# Nanobody substitutions against the ACB domain of mouse ACBD5

The target is the ACB domain of mouse acyl-CoA-binding domain-containing protein 5.

Target sequence: YETRFEAAVKVIQSLPKNGSFQPTNEMMLKFYSFYKQATEGPCKLSRPGFWDPIGRYKWDAWSSLGDMTKEEAMIAYVEEMKKIIETMPM

Starting nanobody, numbered sequentially along the chain: QVQLVESGGGMVQPGGSLRLSCAASGFAFLYSDMSWVRRAPGKGPEWVSTILFGELSISYADSVKGRFTISRDNAKNTLYLQMNSLKPEDTALYYCARISDDGSYGEYDHWGQGTQVTVSS

Here is the predicted structure of the unmutated complex.
């Protein structure tokens, strides 16, 4: 799991800045949530205040994964990467 | 070990341009929010610009809007600041800083050593 997860993180990080495919903000937020769950486990932080809407989006994404285990989050990250790769323009 | 290393500073005449780089290592740069902060001689730190991960939000201090552009290259783990139309008041030590992700809003948990920008004739 960890080896596949680390490889998937590298794939997402290495996407060309000038390439034809750029993940949406929603896709990146999903990858962020699985990454945080996989590396730090369930969210233990308090939800940010209403004055920090971006902080709230990040917290909501991570917190929504609930008690998902680190191993399940690693798998979910890899599966999400596969979906993105399958939708990339040829 | 988290490291942030700034480069690209130097001496330039008013109206000139410089591009600063910040090489990041030891952490997941892809998912980090980053800022540029500068410190002019005899003054305290001044926020310049912030870029959130995935470019969710980009913001600038009023004093640099329209002249400075923050960007990032996640494949190279590098943060950039393109500075155009430089003025003498832009003379400062420029720091790259990582925004804390541990429930402390608007706090920086790691700083580079800074790169000097000097704008003079």
């Amino acid at each position: 799991y960890e080896t596949r997860f680390e490889a998937a993180v590298k794939v997402i990080q290495s996407l060309p800045k000038n390439g034809s495919f750029q993940p949406t903000n929603e896709m990146m937020l999903k990858f962020y949530s699985f990454y945080k769950q996989a590396t730090e486990g369930p969210c233990k932080l308090s939800r940010p205040g209403f004055w920090d809407p971006i902080g709230r989006y990040k917290w909501d994404a991570w917190s929504s994964l609930g008690d998902m285990t680190k191993e399940e989050a690693m798998i979910a990250y890899v599966e999400e990467m596969k979906k993105i790769i399958e939708t990339m323009p040829m | 070990q988290v490291q942030l290393v700034e480069s690209g500073g130097g001496m330039v005449q008013p109206g000139g341009s410089l591009r600063l780089s910040c090489a990041a290592s030891g952490f997941a740069f892809l998912y980090s929010d980053m800022s540029w902060v500068r410190r002019a001689p005899g003054k305290g730190p001044e926020w310049v610009s912030t870029i959130l991960f995935g470019e969710l939000s980009i913001s600038y201090a009023d004093s640099v809007k329209g002249r400075f552009t923050i960007s990032r290259d996640n494949a190279k783990n590098t943060l950039y600041l393109q500075m155009n139309s430089l003025k003498p008041e832009d003379t400062a030590l420029y720091y790259c800083a990582r925004i804390s992700d541990d429930g402390s809003y608007g706090e920086y948990d790691h700083w580079g050593q800074g790169t000097q920008v000097t704008v003079s004739s």

All structures and binding effects described here are computed, not measured.

## Step 1: Y31V

Is Y31V predicted to favour binding? No, it is strongly unfavourable. In CDR1, binder Y31 rests against target F31, Y32 and Y35 and hydrogen-bonds to Y77. With valine, no reliable pose emerges, plausibly because both ring and hydroxyl are gone. The starting design remains the incumbent, the best so far.

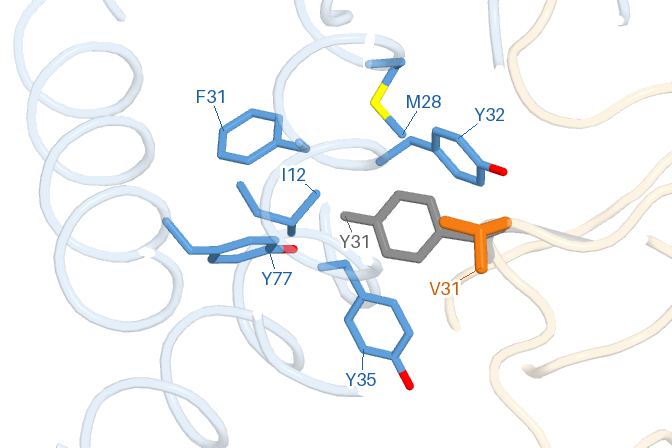
Y31V overlaid on the earlier pose, with the old side chain gray, the new one orange, and target residues including F31, Y35 and Y77 blue. The close-ups each come from a single predicted structure, whose polar contacts are dashed; a bond that most other predictions lack is treated as absent in the text.

## Step 2: Y31I and F53T

Is the Y31I, F53T variant predicted to bind more strongly? No, it appears far weaker. Binder F53, in CDR2, normally meets target L29, Y32 and K58. Removing two aromatic rings probably sacrifices much buried surface, though the variant cannot be placed confidently.

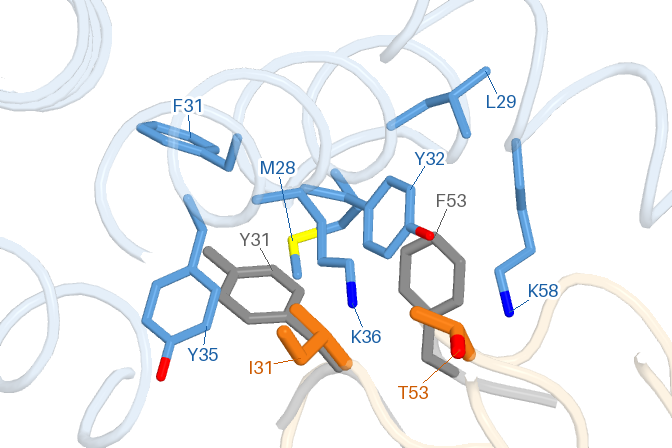
Y31I and F53T overlaid on the earlier pose, near target L29, Y32 and Y35.

## Step 3: D33E

Where does D33E land relative to the incumbent? On par in predicted binding, so it is not kept. Either acid at this CDR1 position forms a salt bridge with target K58. The longer glutamate reaches target I54 but also approaches negatively charged D52, effects that may cancel.

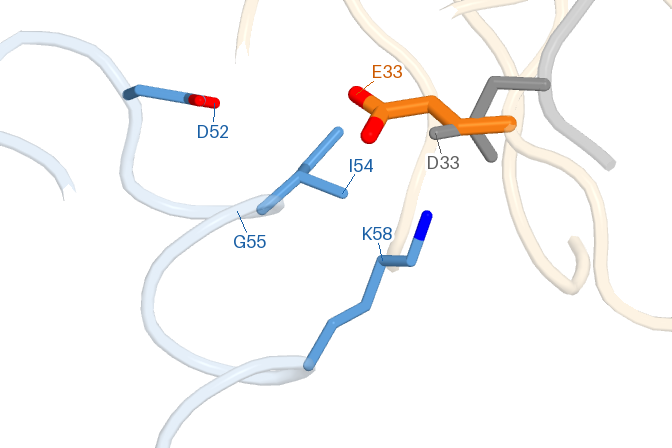
D33E beside target D52, I54 and K58.

## Step 4: Y105G

Is Y105G expected to help binding? It appears neutral, and the incumbent stays. Binder Y105, in CDR3, lies against target P48 and D52, whereas glycine only grazes D52. The ring's contacts therefore seem dispensable.

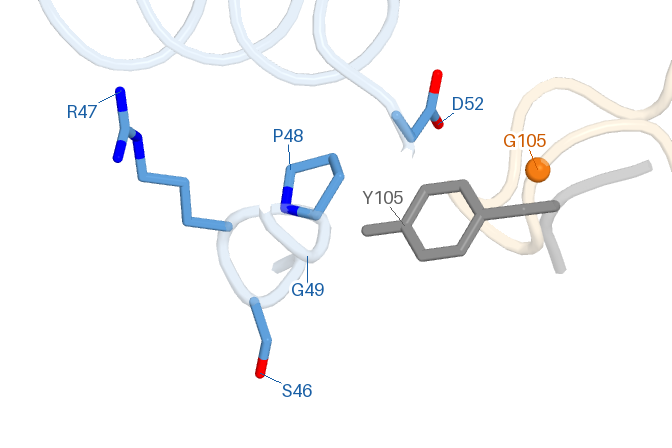
Y105G beside target P48 and D52.

## Step 5: Y31I and L52Q

Do Y31I and L52Q strengthen predicted binding? No, they greatly weaken it. Binder L52, in CDR2, touches target I54 in the incumbent. Polar glutamine may suit that spot poorly, while isoleucine cannot reproduce binder Y31's hydrogen bond. No dependable pose is available to check either idea.

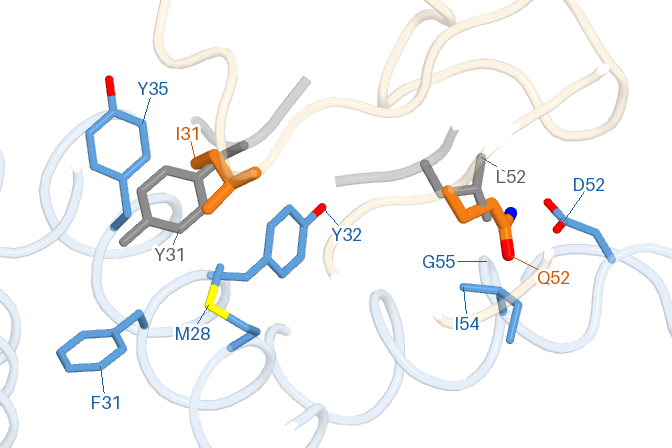
Y31I and L52Q near target F31, Y35 and I54.

## Step 6: Y31F and F53D

Where does the prediction put Y31F with F53D? Far below the incumbent, with an uncertain pose. Phenylalanine lacks the hydroxyl that bonds to target Y77, and aspartate brings charge where a ring met target L29 and Y32. Either could be costly.

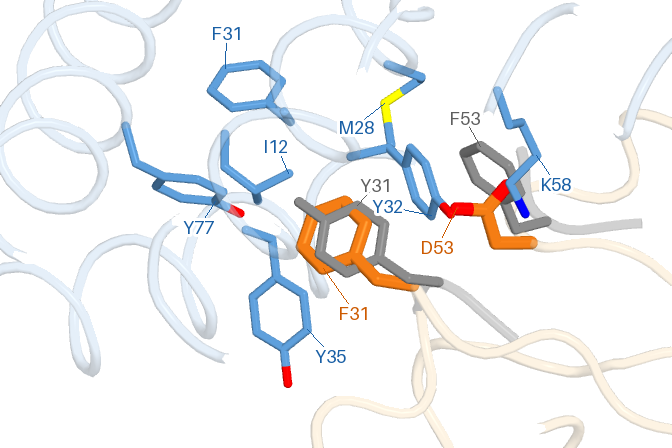
Y31F and F53D near target Y32, K58 and Y77.

## Step 7: F53M and D102Y

Are F53M and D102Y favourable for modelled binding? Yes, and both enter the incumbent. Flexible binder M53 keeps the ring's partners and adds target M28. In CDR3, D102 only brushes target L45, whereas Y102 packs against L45 and W62 and hydrogen-bonds to K36 and E40. Both substitutions add contacts, so neither earns sole credit.

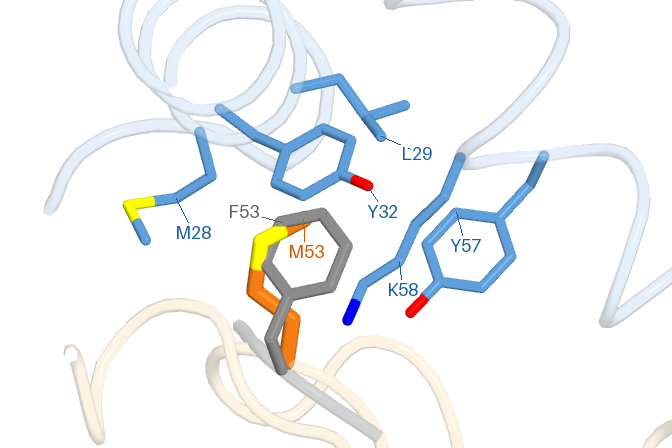
F53M among target M28, L29, Y32 and K58.

## Step 8: Y31F and M53F

Is the Y31F, M53F variant predicted to bind more tightly? No, it appears much weaker and has no trustworthy pose. Since the starting binder accommodates F53, suspicion falls on losing the hydroxyl that bonds to target Y77, although this pair does not isolate it.

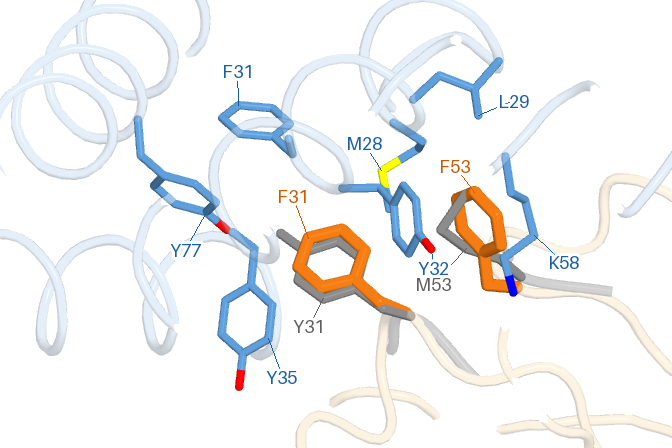
Y31F and M53F near target M28, Y32 and Y77.

## Step 9: L52Y and D101E

Where do L52Y and D101E land against the incumbent? Above it in predicted binding, and both carry forward. Binder Y52 still touches target I54 but loses Y57. In CDR3, E101 retains salt bridges to target K36 and K58 and a hydrogen bond to Y32, despite nearing acidic E40. Nearby adjustments, such as binder S57 meeting target I54, may help, but the cause is unclear.

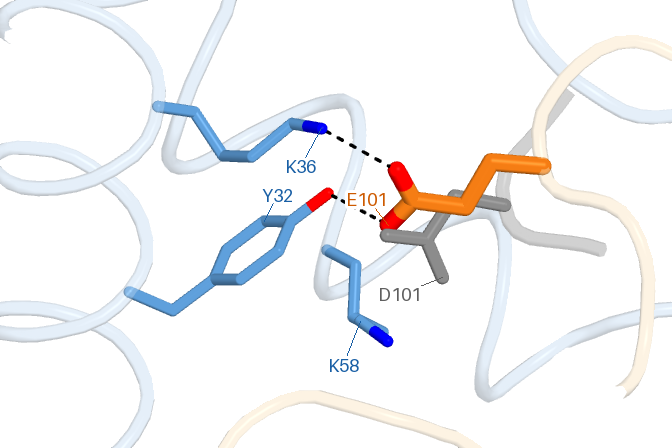
D101E beside target Y32, K36 and K58.

## Step 10: S100K

Is S100K a favourable substitution? Yes, predicted binding improves, and it joins the incumbent. Neither serine nor lysine at this CDR3 position touches the target consistently, so direct contacts offer no explanation. The effect may be indirect: binder E101 gains packing with target Y32, while binder Y102 trades a hydrogen bond to target E40 for one to Y32 and reaches P48.

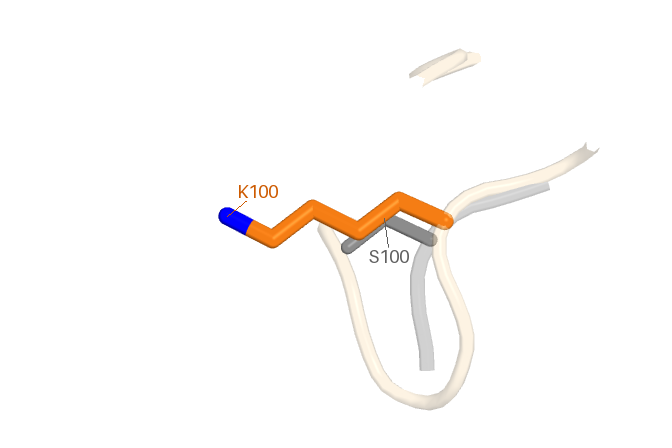
S100K, with no target residue close enough to draw.

## Step 11: F29M and G54A

Should F29M with G54A bind more strongly? No, predicted binding is far weaker. In CDR1, M29 loses the faint contact F29 makes with target Q13. In CDR2, G54 grazes target N25, while A54 presses against M28. Binder A28 loses target Y35, and binder Y31 loses target M28 and K58, suggesting that CDR1 shifts.

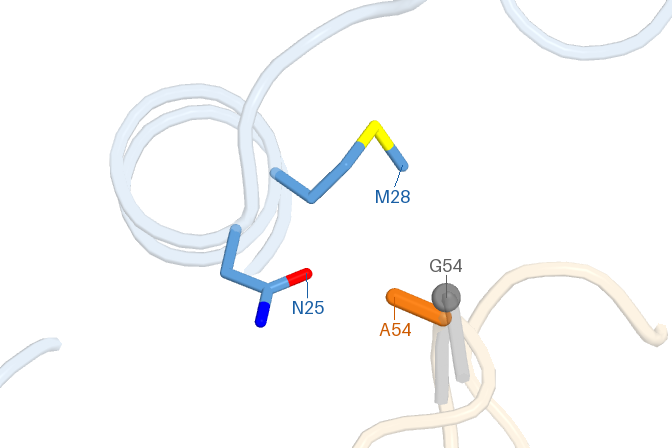
G54A beside target N25 and M28.

## Step 12: M53L

Where does M53L fall relative to the incumbent? Below it in predicted binding. Leucine keeps target L29 and Y32 but misses M28 and K58, and binder Y31 loses its contacts with the same two. A branched side chain seems to fit less well than slender methionine.

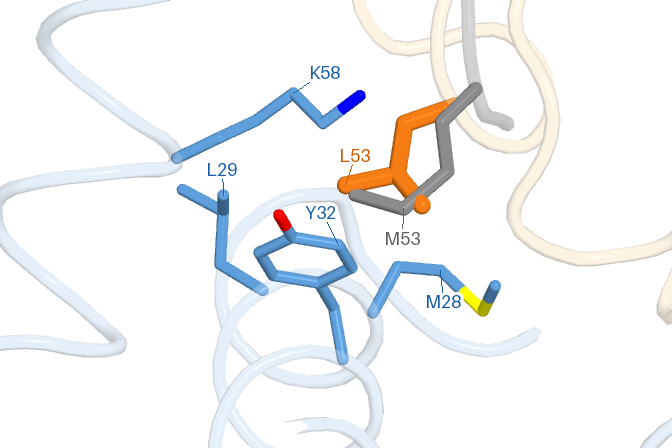
M53L among target M28, L29, Y32 and K58.

## Step 13: Y31W and E101L

Are Y31W and E101L predicted to help? No, they are highly unfavourable and leave no reliable pose. Tryptophan may be too bulky for the tyrosine's site, and leucine cannot form glutamate's salt bridges with target K36 and K58.

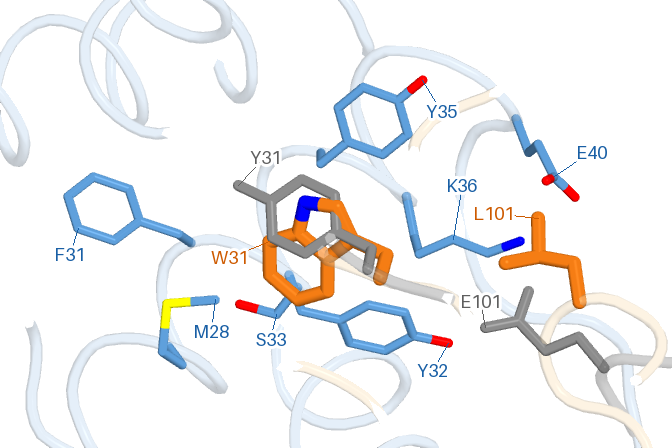
Y31W and E101L overlaid on the earlier pose, near target Y32, Y35 and K36.

## Step 14: M53F and Y102G

Is the M53F, Y102G variant expected to bind more strongly? No, it appears far weaker. Binder F53 touches the same residues as methionine. Binder Y102 contacts target Y32, L45, P48, W59 and W62, but glycine merely skims L45. That loss is the likelier cause, though it is not tested alone.

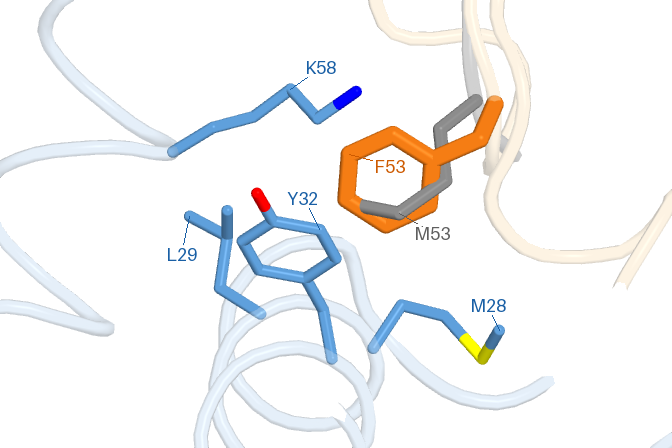
M53F among target M28, L29, Y32 and K58.

## Step 15: Y52R and L56Q

Where do Y52R and L56Q leave predicted binding? Far below the incumbent's. Binder R52 keeps target I54 and adds a salt bridge to D52. Also in CDR2, Q56 replaces leucine's packing against target N25, L29 and I54 with a hydrogen bond to N25. The new polar bonds apparently cannot repay lost packing and the thinner contacts of binder Y31 and Y102.

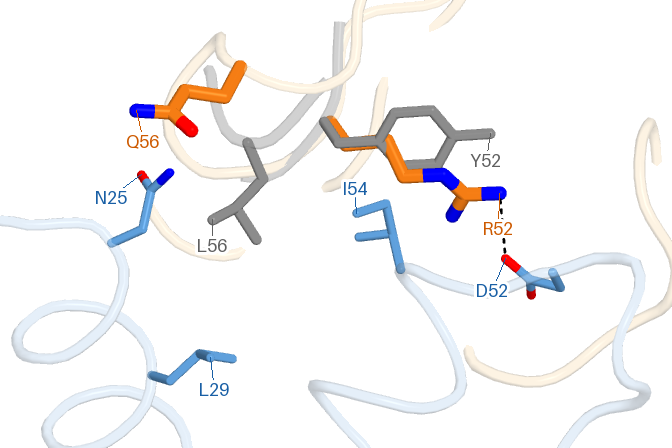
Y52R and L56Q near target N25, L29, D52 and I54.

## Step 16: Y102Q and Y105T

Are Y102Q and Y105T favourable in the prediction? No, they are unfavourable. Binder Q102 holds target L45 and P48 but loses Y32, W59 and W62, and binder E101 loses its bridge to target K58. Threonine gives up only a glancing contact with target W51, so position 102 probably matters more.

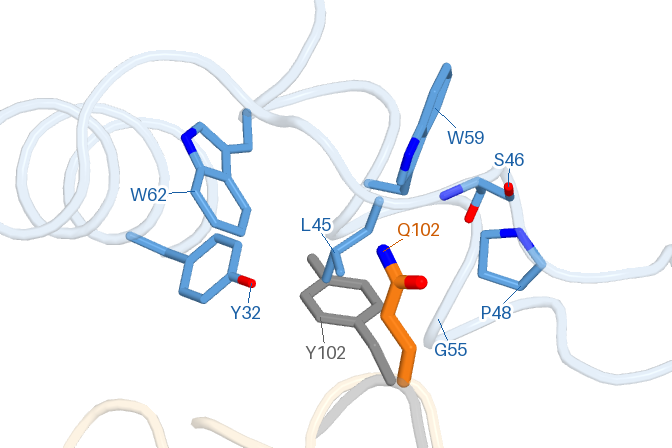
Y102Q near target L45, P48, W59 and W62.

## Step 17: A28V and D33Q

Do A28V and D33Q tighten modelled binding? No, it appears weaker. In CDR1, V28 keeps target Y35 and adds V9, but neutral binder Q33 touches target K58 without a salt bridge. Binder Y31 also loses its backbone hydrogen bond to that lysine. These losses may outweigh the added packing.

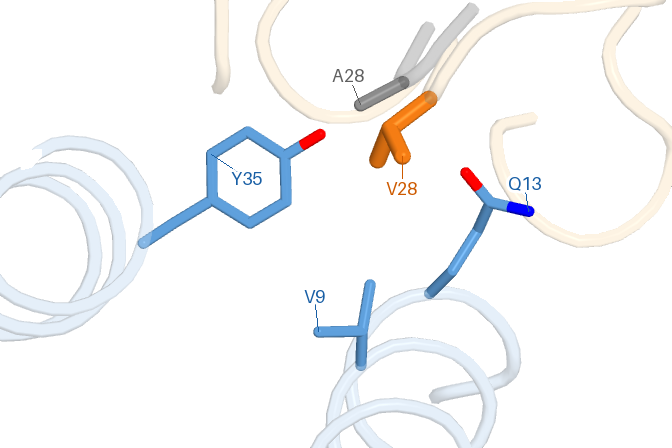
A28V beside target V9, Q13 and Y35.

## Step 18: L30V and D33G

Where does L30V with D33G land? Far below the incumbent in predicted binding. In CDR1, L30 spans target I12 and Q13, while shorter valine reaches only Q13. Glycine removes the salt bridge to target K58 and may loosen the loop. Their separate costs are unknown.

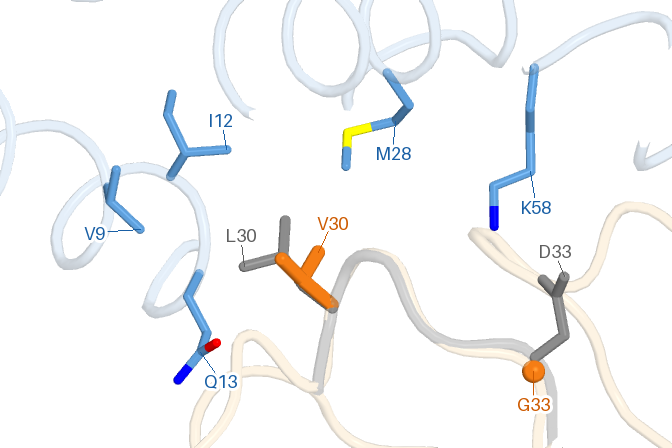
L30V and D33G near target I12, Q13 and K58.

## The final design

The best design carries L52Y, F53M, S100K, D101E and D102Y. It is predicted to bind far better than the start, with a confidently modelled interface.

Final sequence: QVQLVESGGGMVQPGGSLRLSCAASGFAFLYSDMSWVRRAPGKGPEWVSTIYMGELSISYADSVKGRFTISRDNAKNTLYLQMNSLKPEDTALYYCARIKEYGSYGEYDHWGQGTQVTVSS

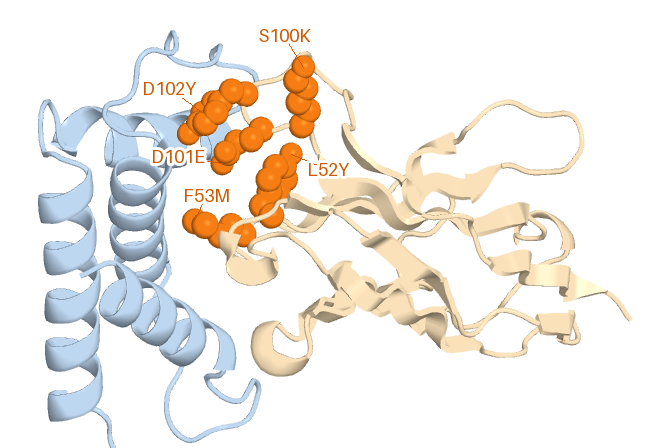
The final complex, with the target pale blue, the binder pale orange and the substituted side chains as orange spheres.

## What this target wants

Above all, the predictions favour tyrosine at binder position 31, with its ring among target F31, Y32 and Y35 and its hydroxyl bonded to Y77. Every variant replacing it loses a reliable pose, although only valine is tried alone.

Around it, they favour acids at binder positions 33 and 101, facing the target's K58 and K36. Methionine outperforms leucine at 53, and the best designs have tyrosine at 102, reaching across target L45 and its neighbours. Binder L30, Y52 and L56 supply further packing. Lysine at 100 appears to help indirectly, while the ring at 105 seems optional.

The predictions argue against neutralising those acids, shrinking binder L30 or Y102, changing F29 and G54 together, or swapping CDR2's hydrophobic contacts for strongly polar ones. Most of these warnings rest on paired substitutions, so they apply less certainly to any one position.